The target is an RNA 2',3'-cyclic phosphodiesterase from Plebeiobacterium sediminum, possibly one domain of the full protein. Its site spans strands, loops and helices, mixing hydrophobic and polar side chains.

Target sequence: MINWTKEENLHLTFLFIGSIEFKYIKEIKNSLLNNLKGITPFYIQIGECGIFRKKRNRNILWLKVRNNESLMILQKGIEDSINMILSPDMEINHDKYSPHITIARYKRNMHIDPELINNQTNYKDQKFIISEVQIIESRSGKNGIEYIPLYTISL

Starting minibinder, 86 residues: MIDDLSPEEQAEIVRRAISALAKRIKEGKDYGRIWANIFGENGDEYLQELIEAARNGDYDALDSFQGENFPEDIESEEDLLDFLRL

Co-folded model of the target and the binder:
Amino acid sequence: MINWTKEENLHLTFLFIGSIEFKYIKEIKNSLLNNLKGITPFYIQIGECGIFRKKRNRNILWLKVRNNESLMILQKGIEDSINMILSPDMEINHDKYSPHITIARYKRNMHIDPELINNQTNYKDQKFIISEVQIIESRSGKNGIEYIPLYTISL
Amino acid sequence: MIDDLSPEEQAEIVRRAISALAKRIKEGKDYGRIWANIFGENGDEYLQELIEAARNGDYDALDSFQGENFPEDIESEEDLLDFLRL
């Protein structure tokens, strides 16, 4: 069975903060507003699809977002802005950022070959604008997982 | 038994995702996100559900959370606790 990412849930992640108390969210918002000044909306491009093959027969199908300078600057600014609020022992590490959009999750008993997908369609190099950064809370709700937009920061 | 998709069915997966992204752009919607897990009065219950799923190897529940809530590299209770700084 393929677990398709719902249309409304398709997204590009800049950063996972992990567990954080709600009292820090307003400070994070203000840090982002201050430190992202001067960044204006920019385009990203979709590249080839790929797969993350996880332990226990879990696979994730994703679309690569091509690297560009504006995206890297924004992502670094986000990391720095949040790390200014976190205590030093909780800082988010500067791991290599690999921008992508998850489109499906599935188990290993289903075979998907990203090379075949990449050869069959001319989907690559579609352009999409980044004009906002949202801080999203995820929680369990009555009808499964809920995404609650806490703040939207316009670029 | 293996449920294989044809090459055309696999390509349709990507075309659907691309169409959805293009639609969001035409509608002025944004999809750039920073994810936070917020723990308040109900946070302990949410955290316990995640930890219990990891302990029991309930990968369908974990996949639901990870696909929409957590980095893709969380594969164990230890990974989850490290990500949550617990």
């Amino acid at each position: 069975m393929i677990n398709w990412t719902k249309e409304e849930n398709l997204h590009l992640t800049f950063l996972f903060i992990g567990s954080i108390e709600f009292k820090y969210i307003k400070e994070i918002k203000n840090s982002l507003l201050n430190n992202l000044k001067g960044i204006t909306p920019f385009y990203i491009q979709i590249g080839e699809c790929g797969i993350f093959r996880k332990k226990r027969n879990r696979n994730i199908l994703w679309l690569k977002v091509r690297n560009n300078e504006s995206l890297m600057i924004l992502q670094k600014g986000i990391e720095d802005s949040i790390n200014m609020i976190l205590s030093p022992d909780m800082e988010i590490n500067h791991d290599k950022y690999s921008p992508h959009i998850t489109i499906a999750r599935y188990k290993r008993n289903m075979h998907i070959d990203p090379e075949l997908i990449n050869n069959q369609t001319n989907y690559k190099d579609q352009k999409f604008i980044i004009s906002e950064v949202q801080i999203i809370e995820s929680r369990s709700g009555k009808n499964g997982i809920e995404y609650i937009p806490l703040y939207t920061i316009s670029l | 038994m293996i449920d294989d998709l044809s090459p055309e069915e696999q390509a349709e997966i990507v075309r659907r995702a691309i169409s959805a992204l293009a639609k969001r752009i035409k509608e002025g919607k944004d999809y750039g996100r920073i994810w936070a897990n917020i723990f308040g009065e109900n946070g302990d219950e949410y955290l316990q559900e995640l930890i219990e799923a990891a302990r029991n190897g309930d990968y369908d529940a974990l996949d639901s959370f990870q696909g929409e809530n957590f980095p893709e590299d969380i594969e164990s209770e230890e990974d989850l606790l490290d990500f949550l700084r617990l």

Every structure and binding outcome here is a prediction from modeled complexes, and none is measured. The starting design, which the models cannot place reliably on the target, is the first running best.

## Position 75

Can the Glu75Asp mutant out-bind the running best in prediction? No, it roughly ties. This binder loop residue shortens but keeps its charge, and the pose remains uncertain. The starting design stays.

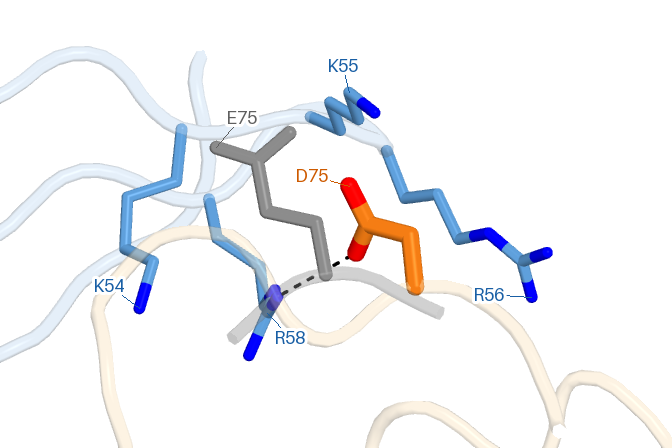
Glu75Asp with target Lys54, Lys55, Arg56 and Arg58, showing the old side chain in gray, the new in orange and target residues in blue. Here and below, any dashes link polar atoms that lie close in one sampled model; the description keeps to bonds found in a majority of the models.

## Positions 21, 23 and 68

Is Leu21Asn/Lys23Leu/Glu68Lys something we'd regret ordering? Probably; predicted binding gets worse. The binder's first helix trades a hydrophobic residue for a polar one and a charged residue for a hydrophobic one, while its third has a charge reversed. Without a reliable pose, contacts cannot explain the decline.

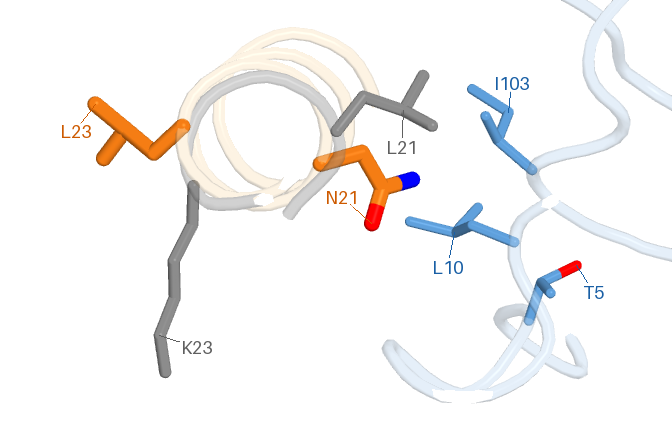
Leu21Asn/Lys23Leu, with the old binder laid onto the new pose, and target Thr5, Leu10 and Ile103.

## Position 46

Would the Tyr46Leu mutant lose grip on the target? No, its modeled grip stays about the same. The binder's second helix gives up an aromatic ring, but neither version settles into a dependable pose. The edit is left behind.

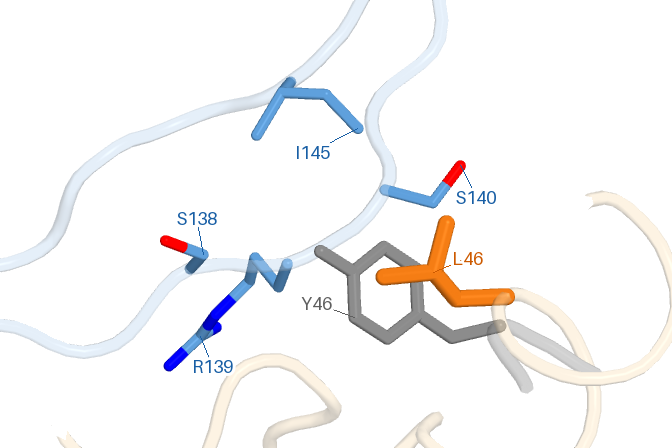
Tyr46Leu with target Ser138, Arg139, Ser140 and Ile145.

## Positions 31, 72 and 74

Does Tyr31Met/Glu72Tyr/Ile74Tyr cost us anything? No real cost; predicted binding holds. One binder loop loses a ring and another gains rings, yet placement remains unresolved. The starting design is still the running best.

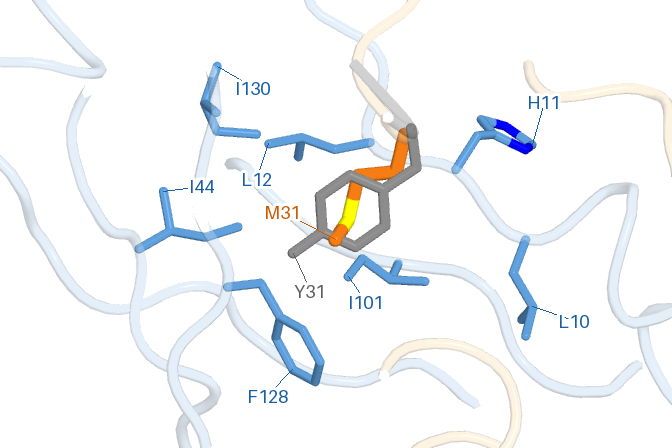
Tyr31Met with target Leu10, His11, Leu12 and Phe128.

## Position 24

Up, down or flat: where does Arg24Gln send predicted binding? Up. A credible pose emerges, with Gln24 of the binder's first helix hydrogen-bonding to the backbone of target Glu7 and resting against Glu8. A compact, neutral amide may fit here better than a long arginine, despite the acidic neighbors. This mutant becomes the running best.

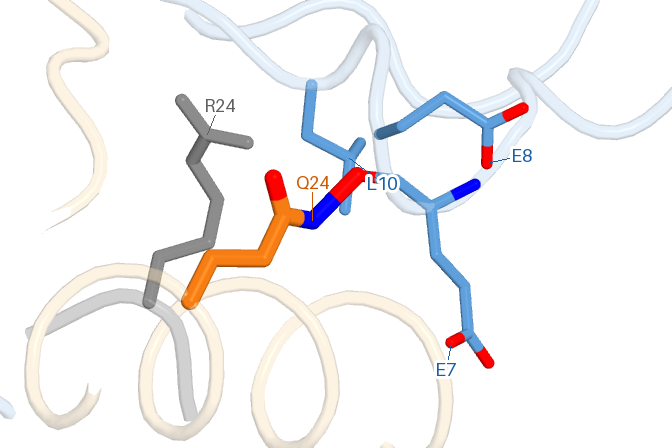
Arg24Gln with target Glu7, Glu8 and Leu10.

## Positions 33, 34 and 72

Can Arg33Lys/Ile34Val/Glu72Lys out-bind the running best? No, it is predicted to fall short, and its pose becomes uncertain. In the running best, binder Arg33 and Ile34 lie in a strand that bonds backbone to backbone with the target. Ile34 nestles among target residues including Ile78, Ile82 and Val133, while binder Glu72 hydrogen-bonds to target His100. Valine may underfill that hydrophobic space, or the reversed charge may be unwelcome, but the edits cannot be separated.

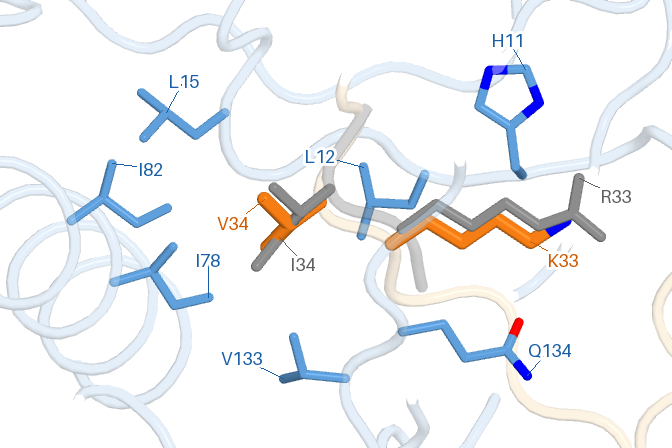
Ile34Val and Arg33Lys with target His11, Ile78, Ile82 and Val133.

## Position 5

Would we regret ordering Leu5Tyr? Not really; computed binding is essentially unchanged. This binder loop residue keeps touching target Ile2, and its larger ring also reaches Trp4. Other contacts come and go, perhaps offsetting the addition. Leu5 stays.

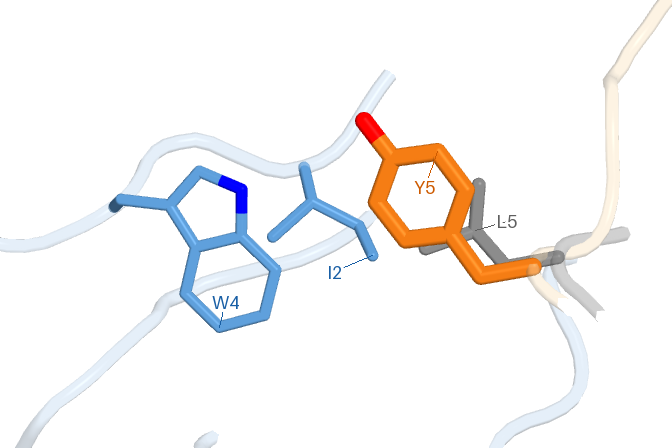
Leu5Tyr with target Ile2 and Trp4.

## Positions 8, 24 and 70

If the Glu8Tyr/Gln24Tyr/Phe70Leu mutant were made, would it lose grip? Yes, its grip is expected to loosen, and the pose is no longer dependable. Binder Glu8 and Phe70 only graze target Gln120 and Phe16, respectively, in the running best. Losing the Gln24 amide that bonds to target Glu7 is a plausible cause, though not an isolated one.

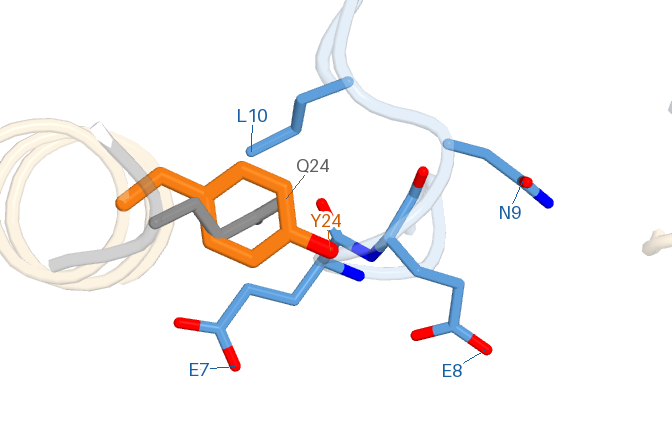
Gln24Tyr with target Glu7, Glu8, Asn9 and Leu10.

## Positions 22, 24 and 33

Does Ala22Val/Gln24Met/Arg33Lys cost us anything? Yes, predicted binding is lost, along with a trustworthy pose. Valine adds bulk where binder Ala22 meets target Phe128, methionine cannot donate glutamine's side-chain hydrogen bond, and lysine replaces an arginine lying against target His11 and Ile136. Any of these could contribute.

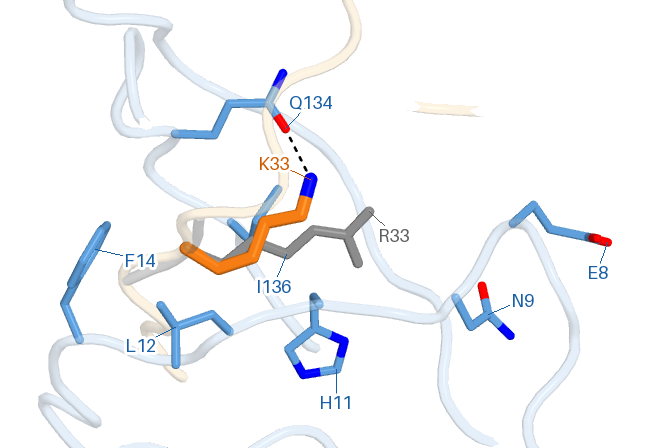
Arg33Lys with target His11, Leu12, Phe14 and Ile136.

## Positions 5, 16 and 75

Does Leu5Ile/Arg16Met/Glu75Ala move computed binding up, down or nowhere? Down, with no reliable placement. Beforehand, binder Leu5 touches target Ile2, and binder Arg16 just brushes target Trp4. Binder Glu75 does more, forming a salt bridge with target Lys54 and a hydrogen bond to the Lys55 backbone. Removing an acid beside this basic patch may be what hurts.

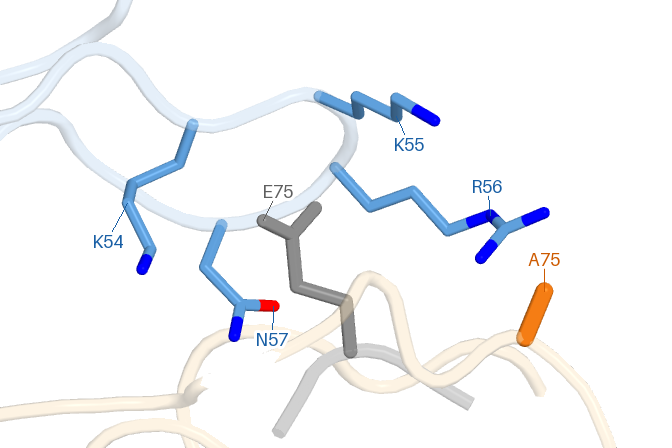
Glu75Ala, laid onto the earlier design's pose, with target Lys54, Lys55 and Arg56.

## Positions 39, 63 and 71

Can Phe39Lys/Asp63Glu/Pro71Ile out-bind the running best? Yes, in prediction it can. Where binder Phe39 meets only target Ser19, lysine also reaches Ile20 and Glu21 and bonds backbone to backbone with Ile20. Binder Ile71 keeps proline's contact with target Phe16 and adds a hydrogen bond from its own backbone to Arg105. Binder Glu63, however, loses the salt bridge to target Arg58. The loop gains may outweigh that loss, and all three edits carry forward.

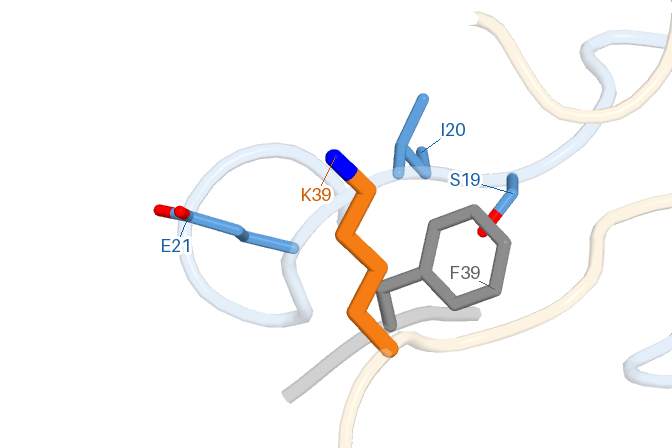
Phe39Lys with target Ser19, Ile20 and Glu21.

## Positions 21, 63 and 83

Is Leu21Ile/Glu63Asp/Phe83Tyr an order we'd regret? No, it improves predicted binding. Binder Ile21 extends its hydrophobic contact from target Phe128 to Leu10 and Ile101. The restored Asp63 forms salt bridges with target Arg56, Arg58 and Lys107. Binder Tyr83 stays against target Gly18 and gains a main-chain hydrogen bond with Ser19. Any of these may help, and together they make the new running best.

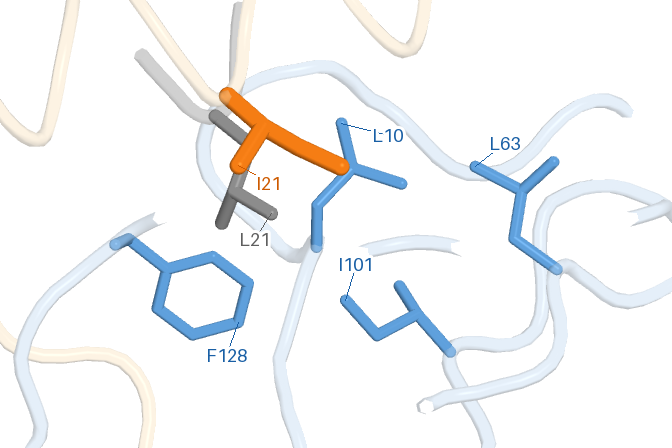
Leu21Ile with target Leu10, Leu63, Ile101 and Phe128.

## Position 31

Would the Tyr31Leu mutant lose its grip? No, its modeled grip tightens greatly. This loop residue, just before the binder's strand, keeps its backbone hydrogen bond with target Leu12 but gives up contact with Leu10 and His11. Binder Val14 also parts from target Tyr123. The contacts do not explain so large a gain, but Leu31 carries forward.

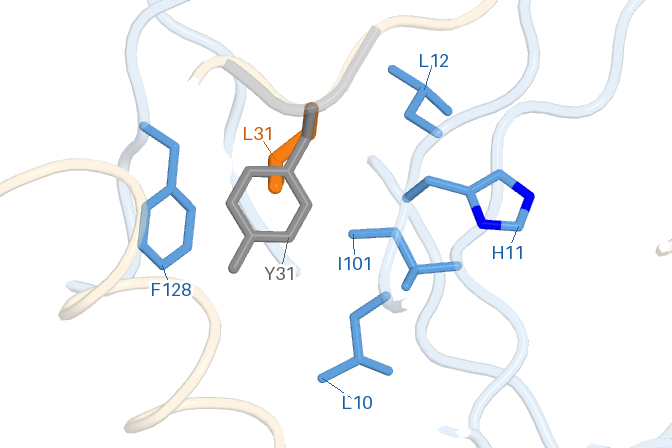
Tyr31Leu with target Leu10, His11, Leu12 and Phe128.

## Positions 13, 33 and 85

Does Ile13Leu/Arg33Trp/Arg85Asn cost us anything? Yes, predicted binding drops sharply, and the pose shifts. Binder residue 13 still touches target Trp4. Binder Trp33 reaches target Asn9 and Tyr147 but loses the hydrogen bond to Gln134. Binder Asn85 drops arginine's hydrogen bonds to the backbone of target Ile17, Ser19 and Met90. The added aromatic surface seems a poor trade for these polar anchors.

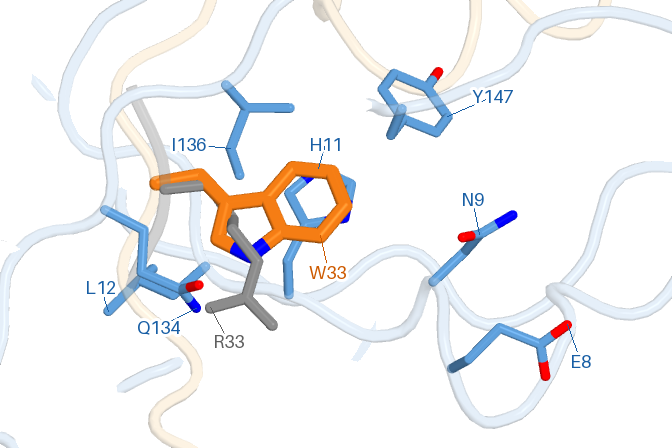
Arg33Trp with target Asn9, His11, Gln134 and Tyr147.

## Positions 30, 32 and 37

Up, down or flat: what is predicted for Asp30Glu/Gly32Glu/Asn37Glu? Far down, and the pose becomes unreliable. In the running best, binder Asp30 hydrogen-bonds to target Ser131 and already sits near the like charge of Glu132. Binder Gly32 pairs with the backbone of target Gln134, and binder Asn37 bonds with target Gly18, Ser19 and Ile20. Glutamates in and around this strand probably bring crowding and repulsion.

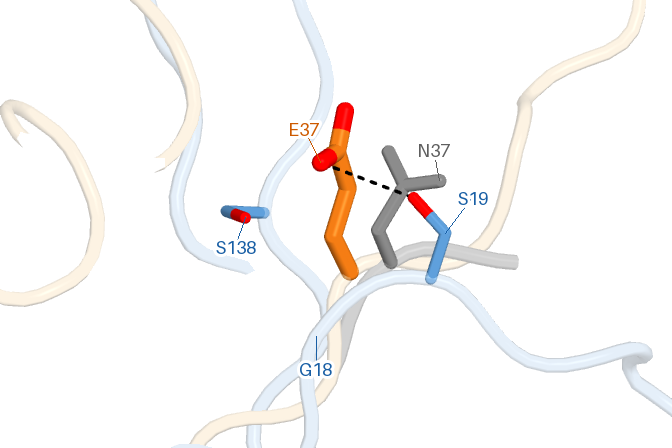
Asn37Glu with target Gly18, Ser19 and Ser138.

## Positions 33, 46 and 73

Can Arg33Lys/Tyr46Leu/Asp73Glu out-bind the running best? No, it is predicted to fall far short. Binder Lys33 keeps its hydrogen bonds but fits less closely against target Gln134. Binder Leu46 retains target Ser140 while losing Gly141 and Lys142, and binder Glu73 preserves the salt bridge with target Lys54. Thinner packing may contribute, though these modest changes hardly explain such a fall. The earlier tie for Tyr46Leu, on a binder without a settled pose, says little about its effect here.

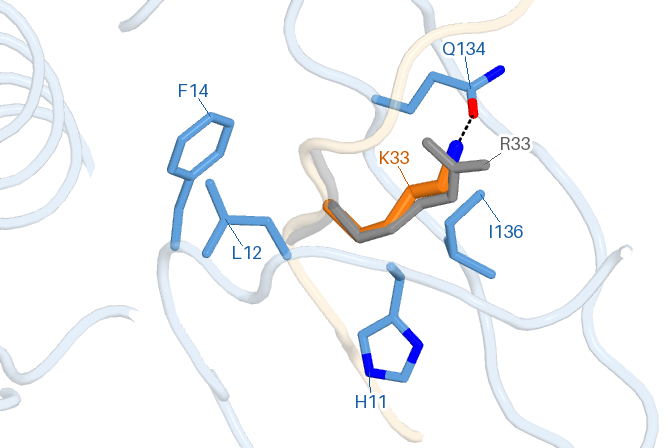
Arg33Lys with target His11, Gln134 and Ile136.

## What the target wants

The best design is the Tyr31Leu mutant, carrying Leu21Ile/Arg24Gln/Tyr31Leu/Phe39Lys/Pro71Ile/Phe83Tyr relative to the start. It is predicted to bind far better, with a confidently modeled interface.

Final sequence: MIDDLSPEEQAEIVRRAISAIAKQIKEGKDLGRIWANIKGENGDEYLQELIEAARNGDYDALDSFQGENFIEDIESEEDLLDYLRL

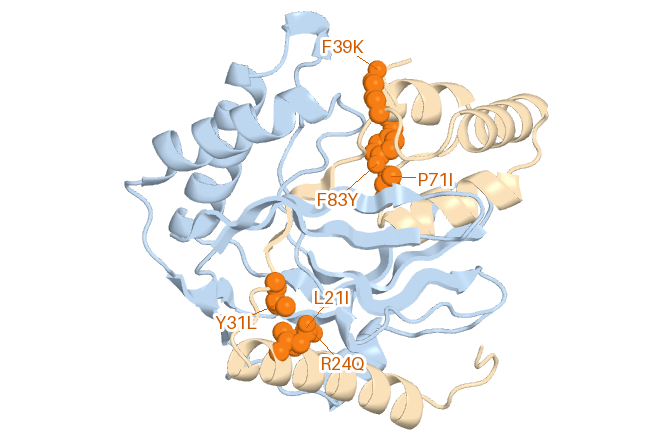
The final complex, with the target pale blue, the binder pale orange and side chains differing from the start as orange spheres.

The predictions favor a binder whose residues 31 to 37 bond backbone to backbone with target stretches 12 to 20 and 134 to 138. That segment has a small Gly32, a polar Arg33, and hydrophobic Ile34 and Trp35. Single edits give the clearest support, for leucine at 31 and glutamine at 24.

Evidence from combined edits favors binder Ile21 against target Leu10, Ile101 and Phe128, and acidic Asp63 and Glu75 facing target Arg56 and Arg58. It also supports binder Lys39, Tyr83 and Arg85 around target Ser19, Ile71 beside target Phe16, and Tyr46 along target residues 140 to 142.

The predictions disfavor glutamates around the binder's strand, replacing Arg33 or Gln24, shortening Arg85, and removing acids that face the target's basic patch. Each warning comes from edits made together, so the individual culprits remain uncertain.